User: What is the target, and where is its site? Here are the sequences.

Target: MSNTTSSAGRRAASTSPERLGMIWAEAADRIIGKNGAMPWSLPEDLAHFKRTTLGHPVIMGRKTWESFPQKFRPLPERTNIVITRDVASHAELSAAGALPVVSPEEALKVARASSGAEEIWVIGGGEIYAAFAKQANLVVMTVINATPEGDTRSPELSPGWNKSMSEPDTGWLTSANGTKYRIEAWERTA

Starting binder: SASFDAKDAEMLLDYAYRSRREEFVESIIAYLEREEREASPRERPIIRATIRILRDLLEELRRERR

The predicted pose of the binder on its target:
Amino acid sequence: MSNTTSSAGRRAASTSPERLGMIWAEAADRIIGKNGAMPWSLPEDLAHFKRTTLGHPVIMGRKTWESFPQKFRPLPERTNIVITRDVASHAELSAAGALPVVSPEEALKVARASSGAEEIWVIGGGEIYAAFAKQANLVVMTVINATPEGDTRSPELSPGWNKSMSEPDTGWLTSANGTKYRIEAWERTA
Amino acid sequence: SASFDAKDAEMLLDYAYRSRREEFVESIIAYLEREEREASPRERPIIRATIRILRDLLEELRRERR
């Protein structure tokens, strides 16, 4: 399937509302990170992340951008939008293949103009998830059955959010490394 | 669609090398061994090559252990 160009230009002609999604992996107590890194190894989640975001614009903070190895920035086949108020850094970010913006509002404008904008994915970190929590209508989360130490948490989902999918329906998947995890999708009408 | 390619291999290798942790390298090898069983003929050589490199790294880390 190679019909991605029609998505970016379809905002005015679309019959479906855009999906503004947030994607993360969390352990107990909504821990999503420690010192800018994930405190678990779950290669299955990297594959899940790629499948979910490929072909769509992704919105992230500077720390999340820097958390990807330089060789793998920008994430391929995705418009990489980086929010930072440090305008002095924007030339460097642009040279590295990002689209730097100063605000969540600008990030959405750029994302809506990008290929694959029928789904727009906020990929972190914690401050960026918080900035989009009121506007997002989709959350896809990986839930890891572990209790690591951490310093960053996912947003709490308000009562208006409903779980629309769980894989598996009940219980846990088991990673090749023995880690128990599951994938959940949550939705709301925004 | 989202088949395993050389870019996926590079990302896993970089993650493993930066981690310097045997359990992370072991977890990636275990994952790739499962993927190899279901891999297409195009994917399989890339997966096998990646596993070989990771096994070398794992042996290096084991030699460095205190």

Advisor: It is dihydrofolate reductase from Actinomycetes. The site includes Trp40 to Leu54, Ser67 to Phe72, and Thr174 to Asn177, faced by two helices of a 66-residue minibinder. All structures and binding outcomes here are computed, with nothing measured.

User: In the binder, what about Glu10 to Leu with Arg34 to Lys? Glu10, in helix 1, rests on target Phe72. Arg34, in helix 2, touches target Ala176 and hydrogen-bonds to the Thr174 backbone.

Advisor: This design is a poorer predicted binder, so the start remains the incumbent, our best so far. No reliable pose emerges, leaving either swap suspect.

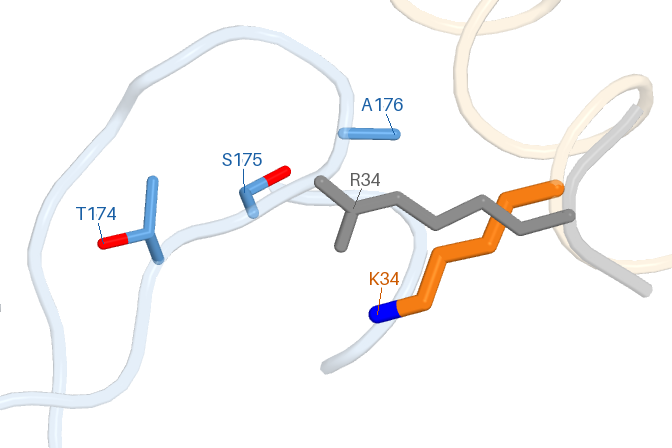
Arg34 to Lys near target Thr174, Ser175 and Ala176, with the old side chain gray, the new orange and target residues blue. Here and below, any dashes link polar atoms that lie close in one sampled model; some don't hold up in repeat predictions, and the text doesn't count them.

User: And Phe24 to Leu with Tyr31 to Phe, in helix 2? Phe24 lies against target Trp40 and Ser41, Tyr31 against Pro43 and Glu44.

Advisor: It underperforms in silico, and its placement is uncertain. Losing the ring at 24 or the hydroxyl at 31 could matter.

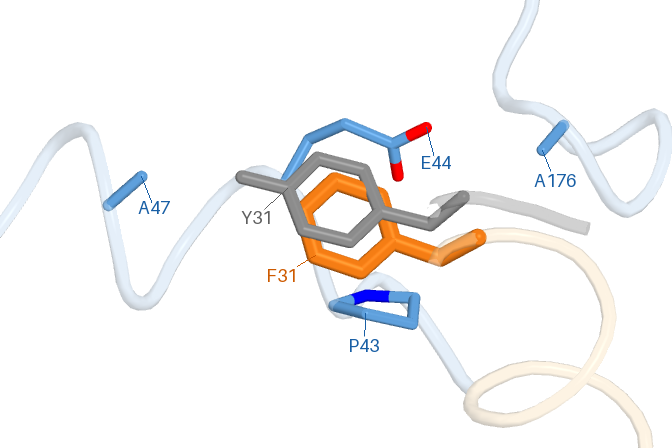
Tyr31 to Phe beside target Pro43, Glu44, Ala47 and Ala176.

User: Asp8, in helix 1, packs against target Lys50 and forms a salt bridge with it. What if Asp8 to Tyr joins Glu10 to Met, beside Phe72?

Advisor: The modelled interface deteriorates, with no dependable arrangement. Tyrosine cannot form that salt bridge, a plausible cost, though both swaps remove a negative charge.

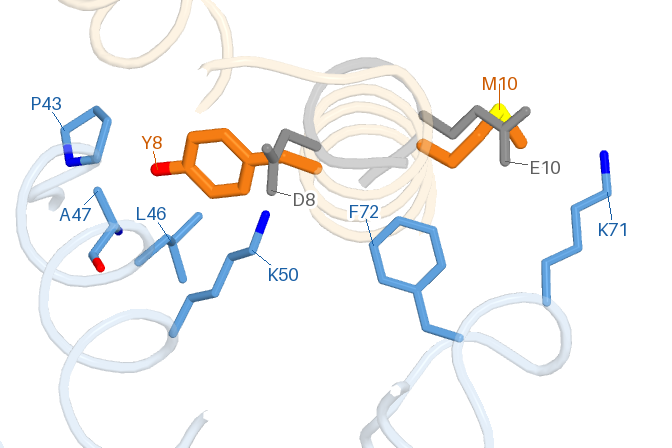
Asp8 to Tyr and Glu10 to Met near target Lys50, Lys71 and Phe72.

User: Suppose Asp8 to Glu comes with Ser3 to Glu, at a loop position grazing Lys50.

Advisor: That is predicted to bind more weakly, without settling into place. Glutamate keeps the charge at 8, so reach may matter, unless Glu3 is responsible.

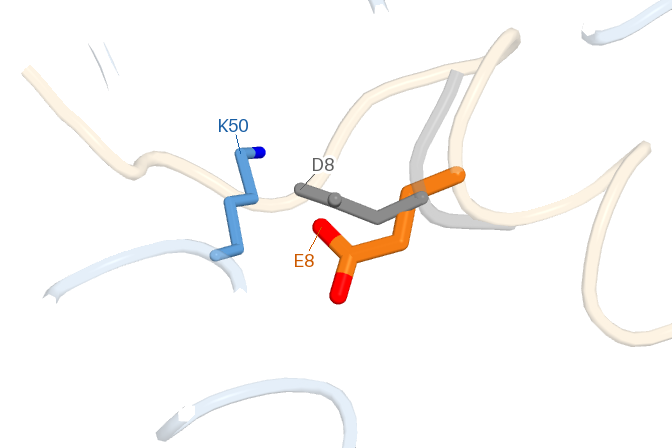
Asp8 to Glu beside target Lys50.

User: How about Met11 to Phe and Ala30 to Leu? Met11, in helix 1, contacts target Phe72; Ala30, in helix 2, contacts Ala176.

Advisor: The modelled interface improves, making this the incumbent. Phe11 covers both Pro69 and Phe72, and Leu30 spans Ala176 and Asn177. Binder Ser27 gains contact with Pro43, while Asp8 keeps its salt bridge but loses its packing. Both larger side chains probably bury more surface, though their contributions cannot be separated.

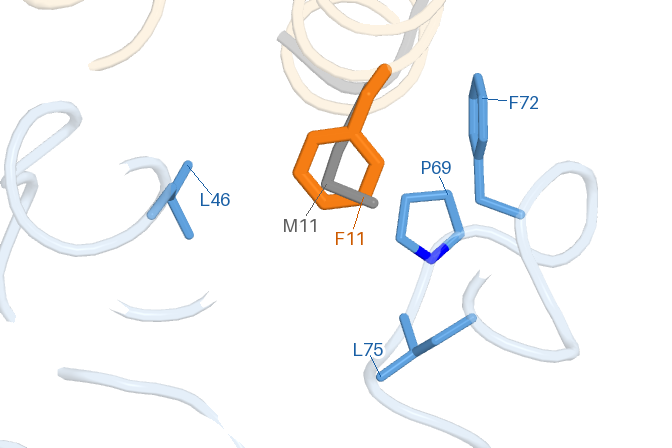
Met11 to Phe among target Leu46, Pro69, Phe72 and Leu75.

User: Take Phe24 to Ile, by Trp40 and Ser41, with Leu30 to Pro, by Ala176 and Asn177.

Advisor: It is a far poorer predicted binder, lacking a credible pose. Proline has no backbone NH for helical hydrogen bonding and may disrupt helix 2.

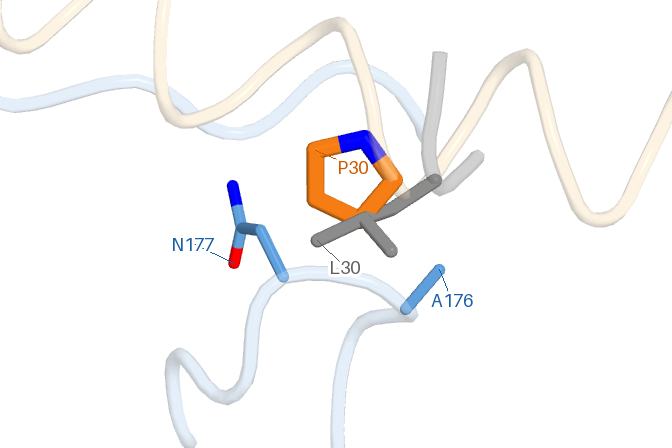
Leu30 to Pro next to target Ala176 and Asn177.

User: Ile28, in helix 2, only brushes target Pro43, while Arg34 bonds to Thr174. What of Ile28 to Leu with Arg34 to Pro?

Advisor: The design underperforms badly in silico, and its position is unresolved. Proline is the likelier cause, since it strains helices and cannot donate arginine's hydrogen bond.

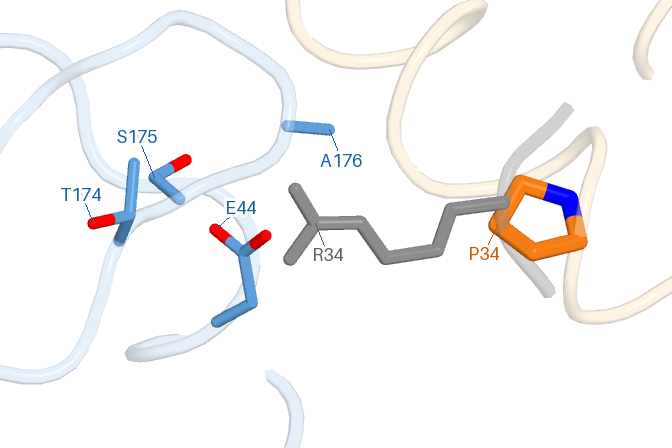
Arg34 to Pro near target Glu44, Thr174, Ser175 and Ala176.

User: Consider Asp8 to Glu, opposite Lys50, with Ser27 to Glu. Ser27, in helix 2, touches target Pro43 and hydrogen-bonds to Asn177.

Advisor: Predicted binding is much weaker, with no trustworthy pose. Glutamate may crowd serine's space, though Glu8 also appears in an earlier losing design.

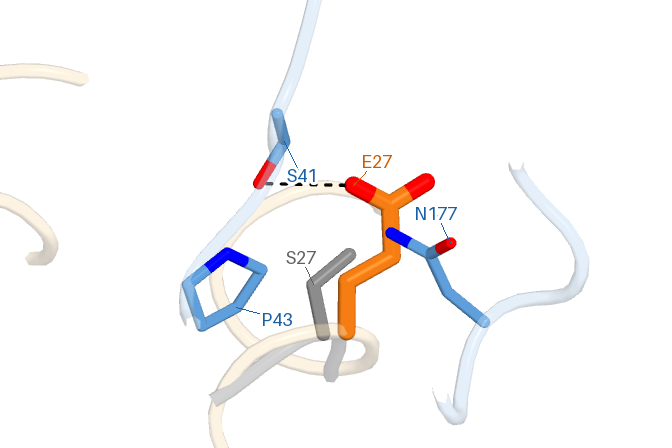
Ser27 to Glu near target Ser41, Pro43 and Asn177.

User: What about Ser27 to Leu with Arg34 to Leu, replacing the hydrogen-bond partners of Asn177 and Thr174?

Advisor: The modelled interface deteriorates sharply, and no clear docking remains. Leucine's side chain can make neither bond, and its bulk may not suit 27.

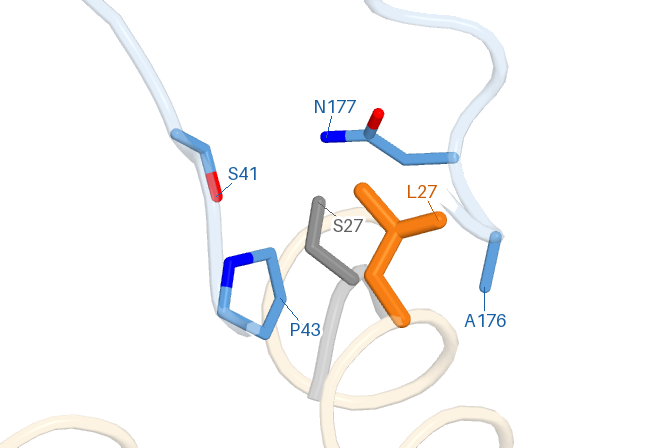
Ser27 to Leu among target Ser41, Pro43, Ala176 and Asn177.

User: And Phe24 to Glu with Arg34 to Gln? They start against Trp40 and Ser41, and Thr174 and Ala176, respectively.

Advisor: Predicted binding is about unchanged, so the incumbent stays. Glu24 hydrogen-bonds to Ser41, Gln34 touches Ala176 without the Thr174 bond, and Asp8 regains packing on Lys50. Neither the ring nor the arginine seems indispensable, although gains may be offsetting losses.

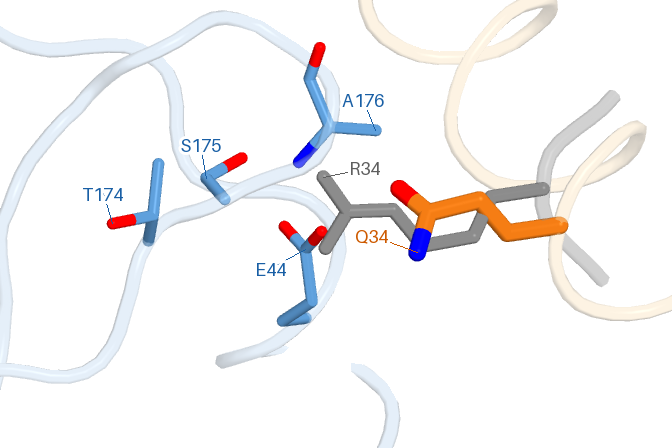
Arg34 to Gln near target Glu44, Thr174, Ser175 and Ala176.

User: Glu10 rests on Phe72, and Phe11 on Pro69 and Phe72. How do Glu10 to Lys and Phe11 to Met fare?

Advisor: They underperform greatly in silico, giving no convincing placement. Methionine gives up the aromatic ring, and Lys10 may repel nearby target Lys71.

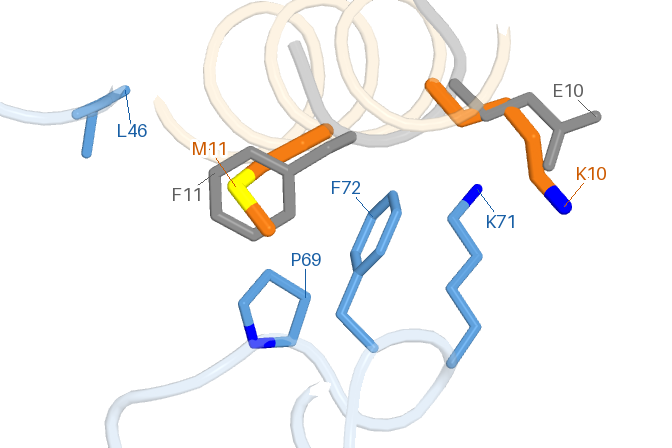
Phe11 to Met and Glu10 to Lys near target Leu46, Pro69, Lys71 and Phe72.

User: What happens with Asp8 to Thr and Arg34 to Leu, at the links to Lys50 and Thr174?

Advisor: This is a much poorer predicted binder, with its pose in doubt. Since the Gln34 design manages without the Thr174 bond, the lost salt bridge or leucine's nonpolar branching may matter more.

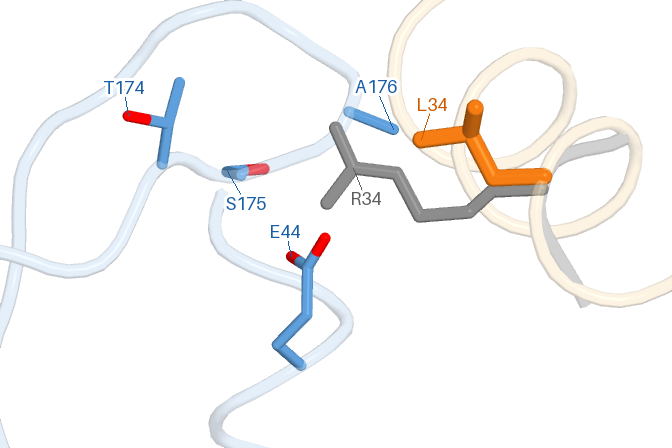
Arg34 to Leu, laid onto the earlier design's pose, near target Glu44, Thr174, Ser175 and Ala176.

User: Try Phe11 to Met, by Pro69 and Phe72, with Asp14 to Asn. Asp14, in helix 1, touches target Pro69 and Lys71.

Advisor: It is predicted to bind more weakly and cannot be placed reliably. The ring goes again, along with a charge that probably complements Lys71.

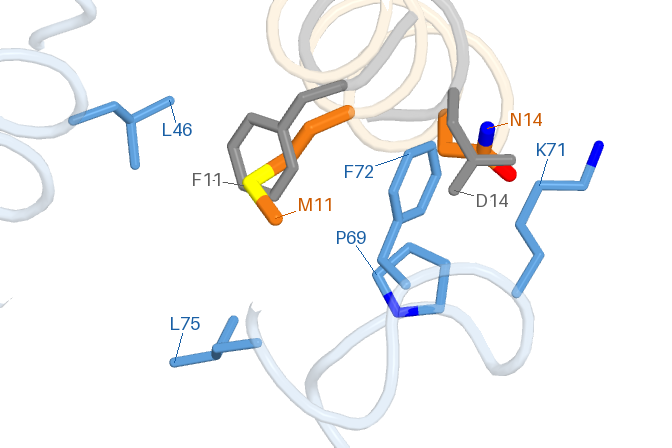
Phe11 to Met and Asp14 to Asn near target Pro69, Lys71 and Phe72.

User: What about Arg18 to Gln with Ile28 to Leu? Arg18, in helix 1, skims target Pro69 and Gln70, and Ile28 skims Pro43.

Advisor: This is a far better predicted binder and becomes the incumbent. Gln18 hydrogen-bonds to the Ser67 backbone, and Leu28 packs against Pro43. Binder Glu10 gains a salt bridge to Lys71 and Tyr15 settles onto Leu46 and Pro69, while Phe24 leaves Trp40. Both new side chains seem to fit more closely, though neither is tested alone. Leu28's presence here also points to proline as its earlier design's problem.

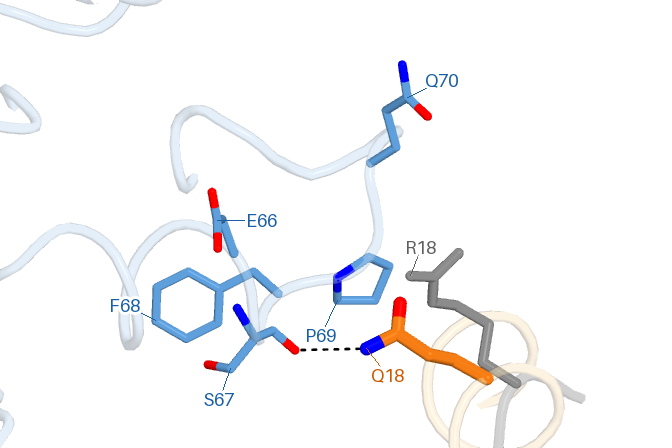
Arg18 to Gln beside target Glu66, Ser67, Phe68, Pro69 and Gln70.

User: And Phe11 to Tyr with Arg21 to Ala? Phe11 covers Pro69 and Phe72; Arg21, in a loop, hydrogen-bonds to target Ser41.

Advisor: The design underperforms in silico. Tyr11 keeps the same partners, but Ala21 makes no lasting contact. The missing hydrogen bond is a likely cost, though the added hydroxyl may contribute.

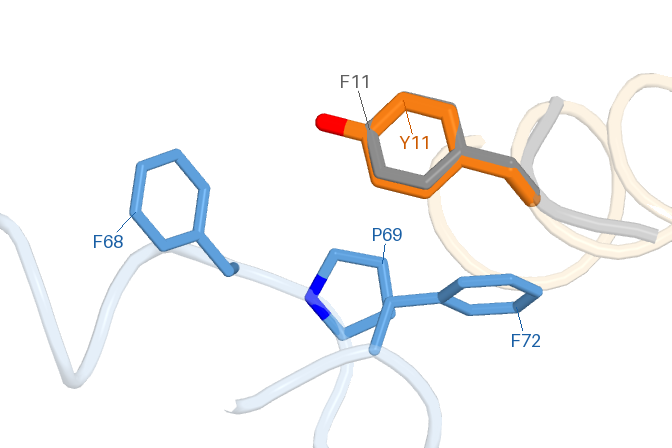
Phe11 to Tyr beside target Phe68, Pro69 and Phe72.

User: Ala2, in the N-terminal loop, has no persistent contact, and Tyr15, in helix 1, lies on Leu46 and Pro69. What of Ala2 to Met with Tyr15 to Leu?

Advisor: The pair is predicted to bind more tightly and is carried forward. Met2 reaches target Lys50, Arg51 and Leu54, while Leu15 retains tyrosine's partners. Methionine plausibly adds nonpolar packing along the lysine and arginine stems, but Leu15 may help too.

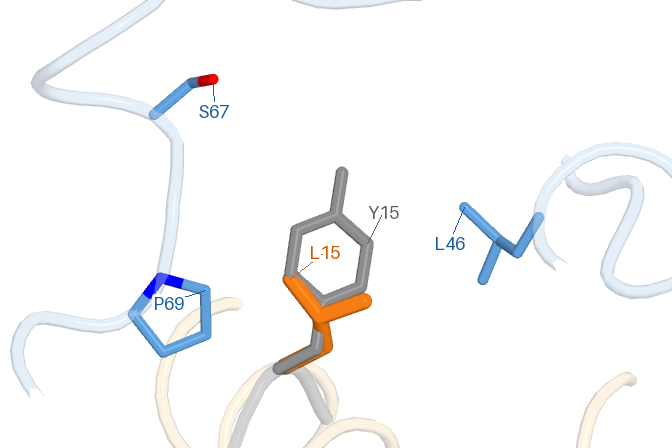
Tyr15 to Leu near target Leu46, Ser67 and Pro69.

User: How about Glu10 to Asp with Asp14 to Phe? Both form salt bridges to Lys71, with Glu10 also on Phe72 and Asp14 on Pro69.

Advisor: The modelled interface deteriorates greatly. Asp10 still touches Phe72, and Phe14 packs against Pro69 and Phe72, but both salt bridges vanish, as does Gln18's bond to Ser67. Aspartate is probably too short at 10, and the new ring apparently cannot compensate.

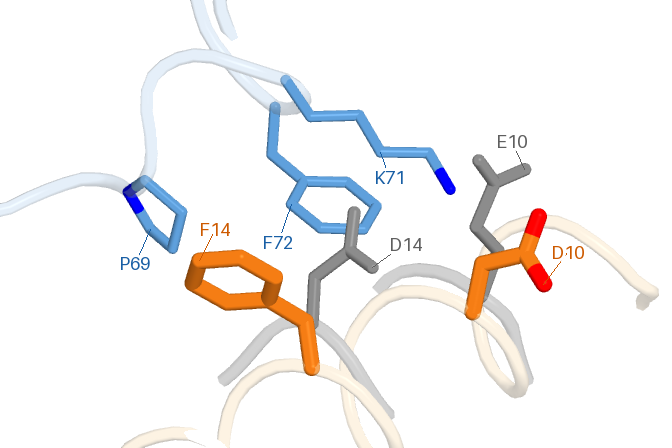
Asp14 to Phe and Glu10 to Asp near target Pro69, Lys71 and Phe72.

User: Which design is best overall, and what does this target want?

Advisor: The incumbent, carrying Met2, Phe11, Leu15, Gln18, Leu28 and Leu30, is a far better predicted binder than the start, with a confidently modelled interface.

Its sequence: SMSFDAKDAEFLLDLAYQSRREEFVESLILYLEREEREASPRERPIIRATIRILRDLLEELRRERR

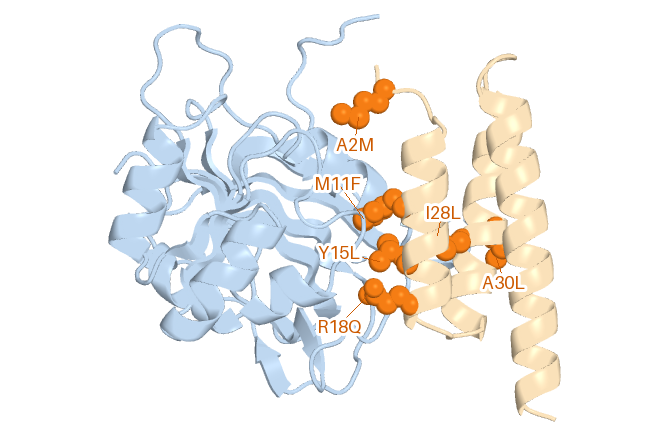
The final complex, with the target pale blue, the binder pale orange and changed side chains as orange spheres.

Because the swaps come in pairs, individual preferences are inferences. The predictions favor binder acids facing target lysines: Asp8 for Lys50, and Glu10 and Asp14 for Lys71. They favor nonpolar packing from Phe11 on Pro69 and Phe72, Leu15 on Leu46 and Pro69, Met2 by Leu54, Leu28 on Pro43, and Leu30 on Ala176 and Asn177, with Tyr31 covering Pro43 and Glu44.

Hydrogen bonds complete the modelled interface: Gln18 to Ser67, Arg21 to Ser41, small Ser27 to Asn177, and Arg34 to Thr174, although Gln34 is tolerated alongside Glu24. The predictions disfavor proline in helix 2, bulk at 27, leucine at 34, and removing or resizing the acids that meet the lysines.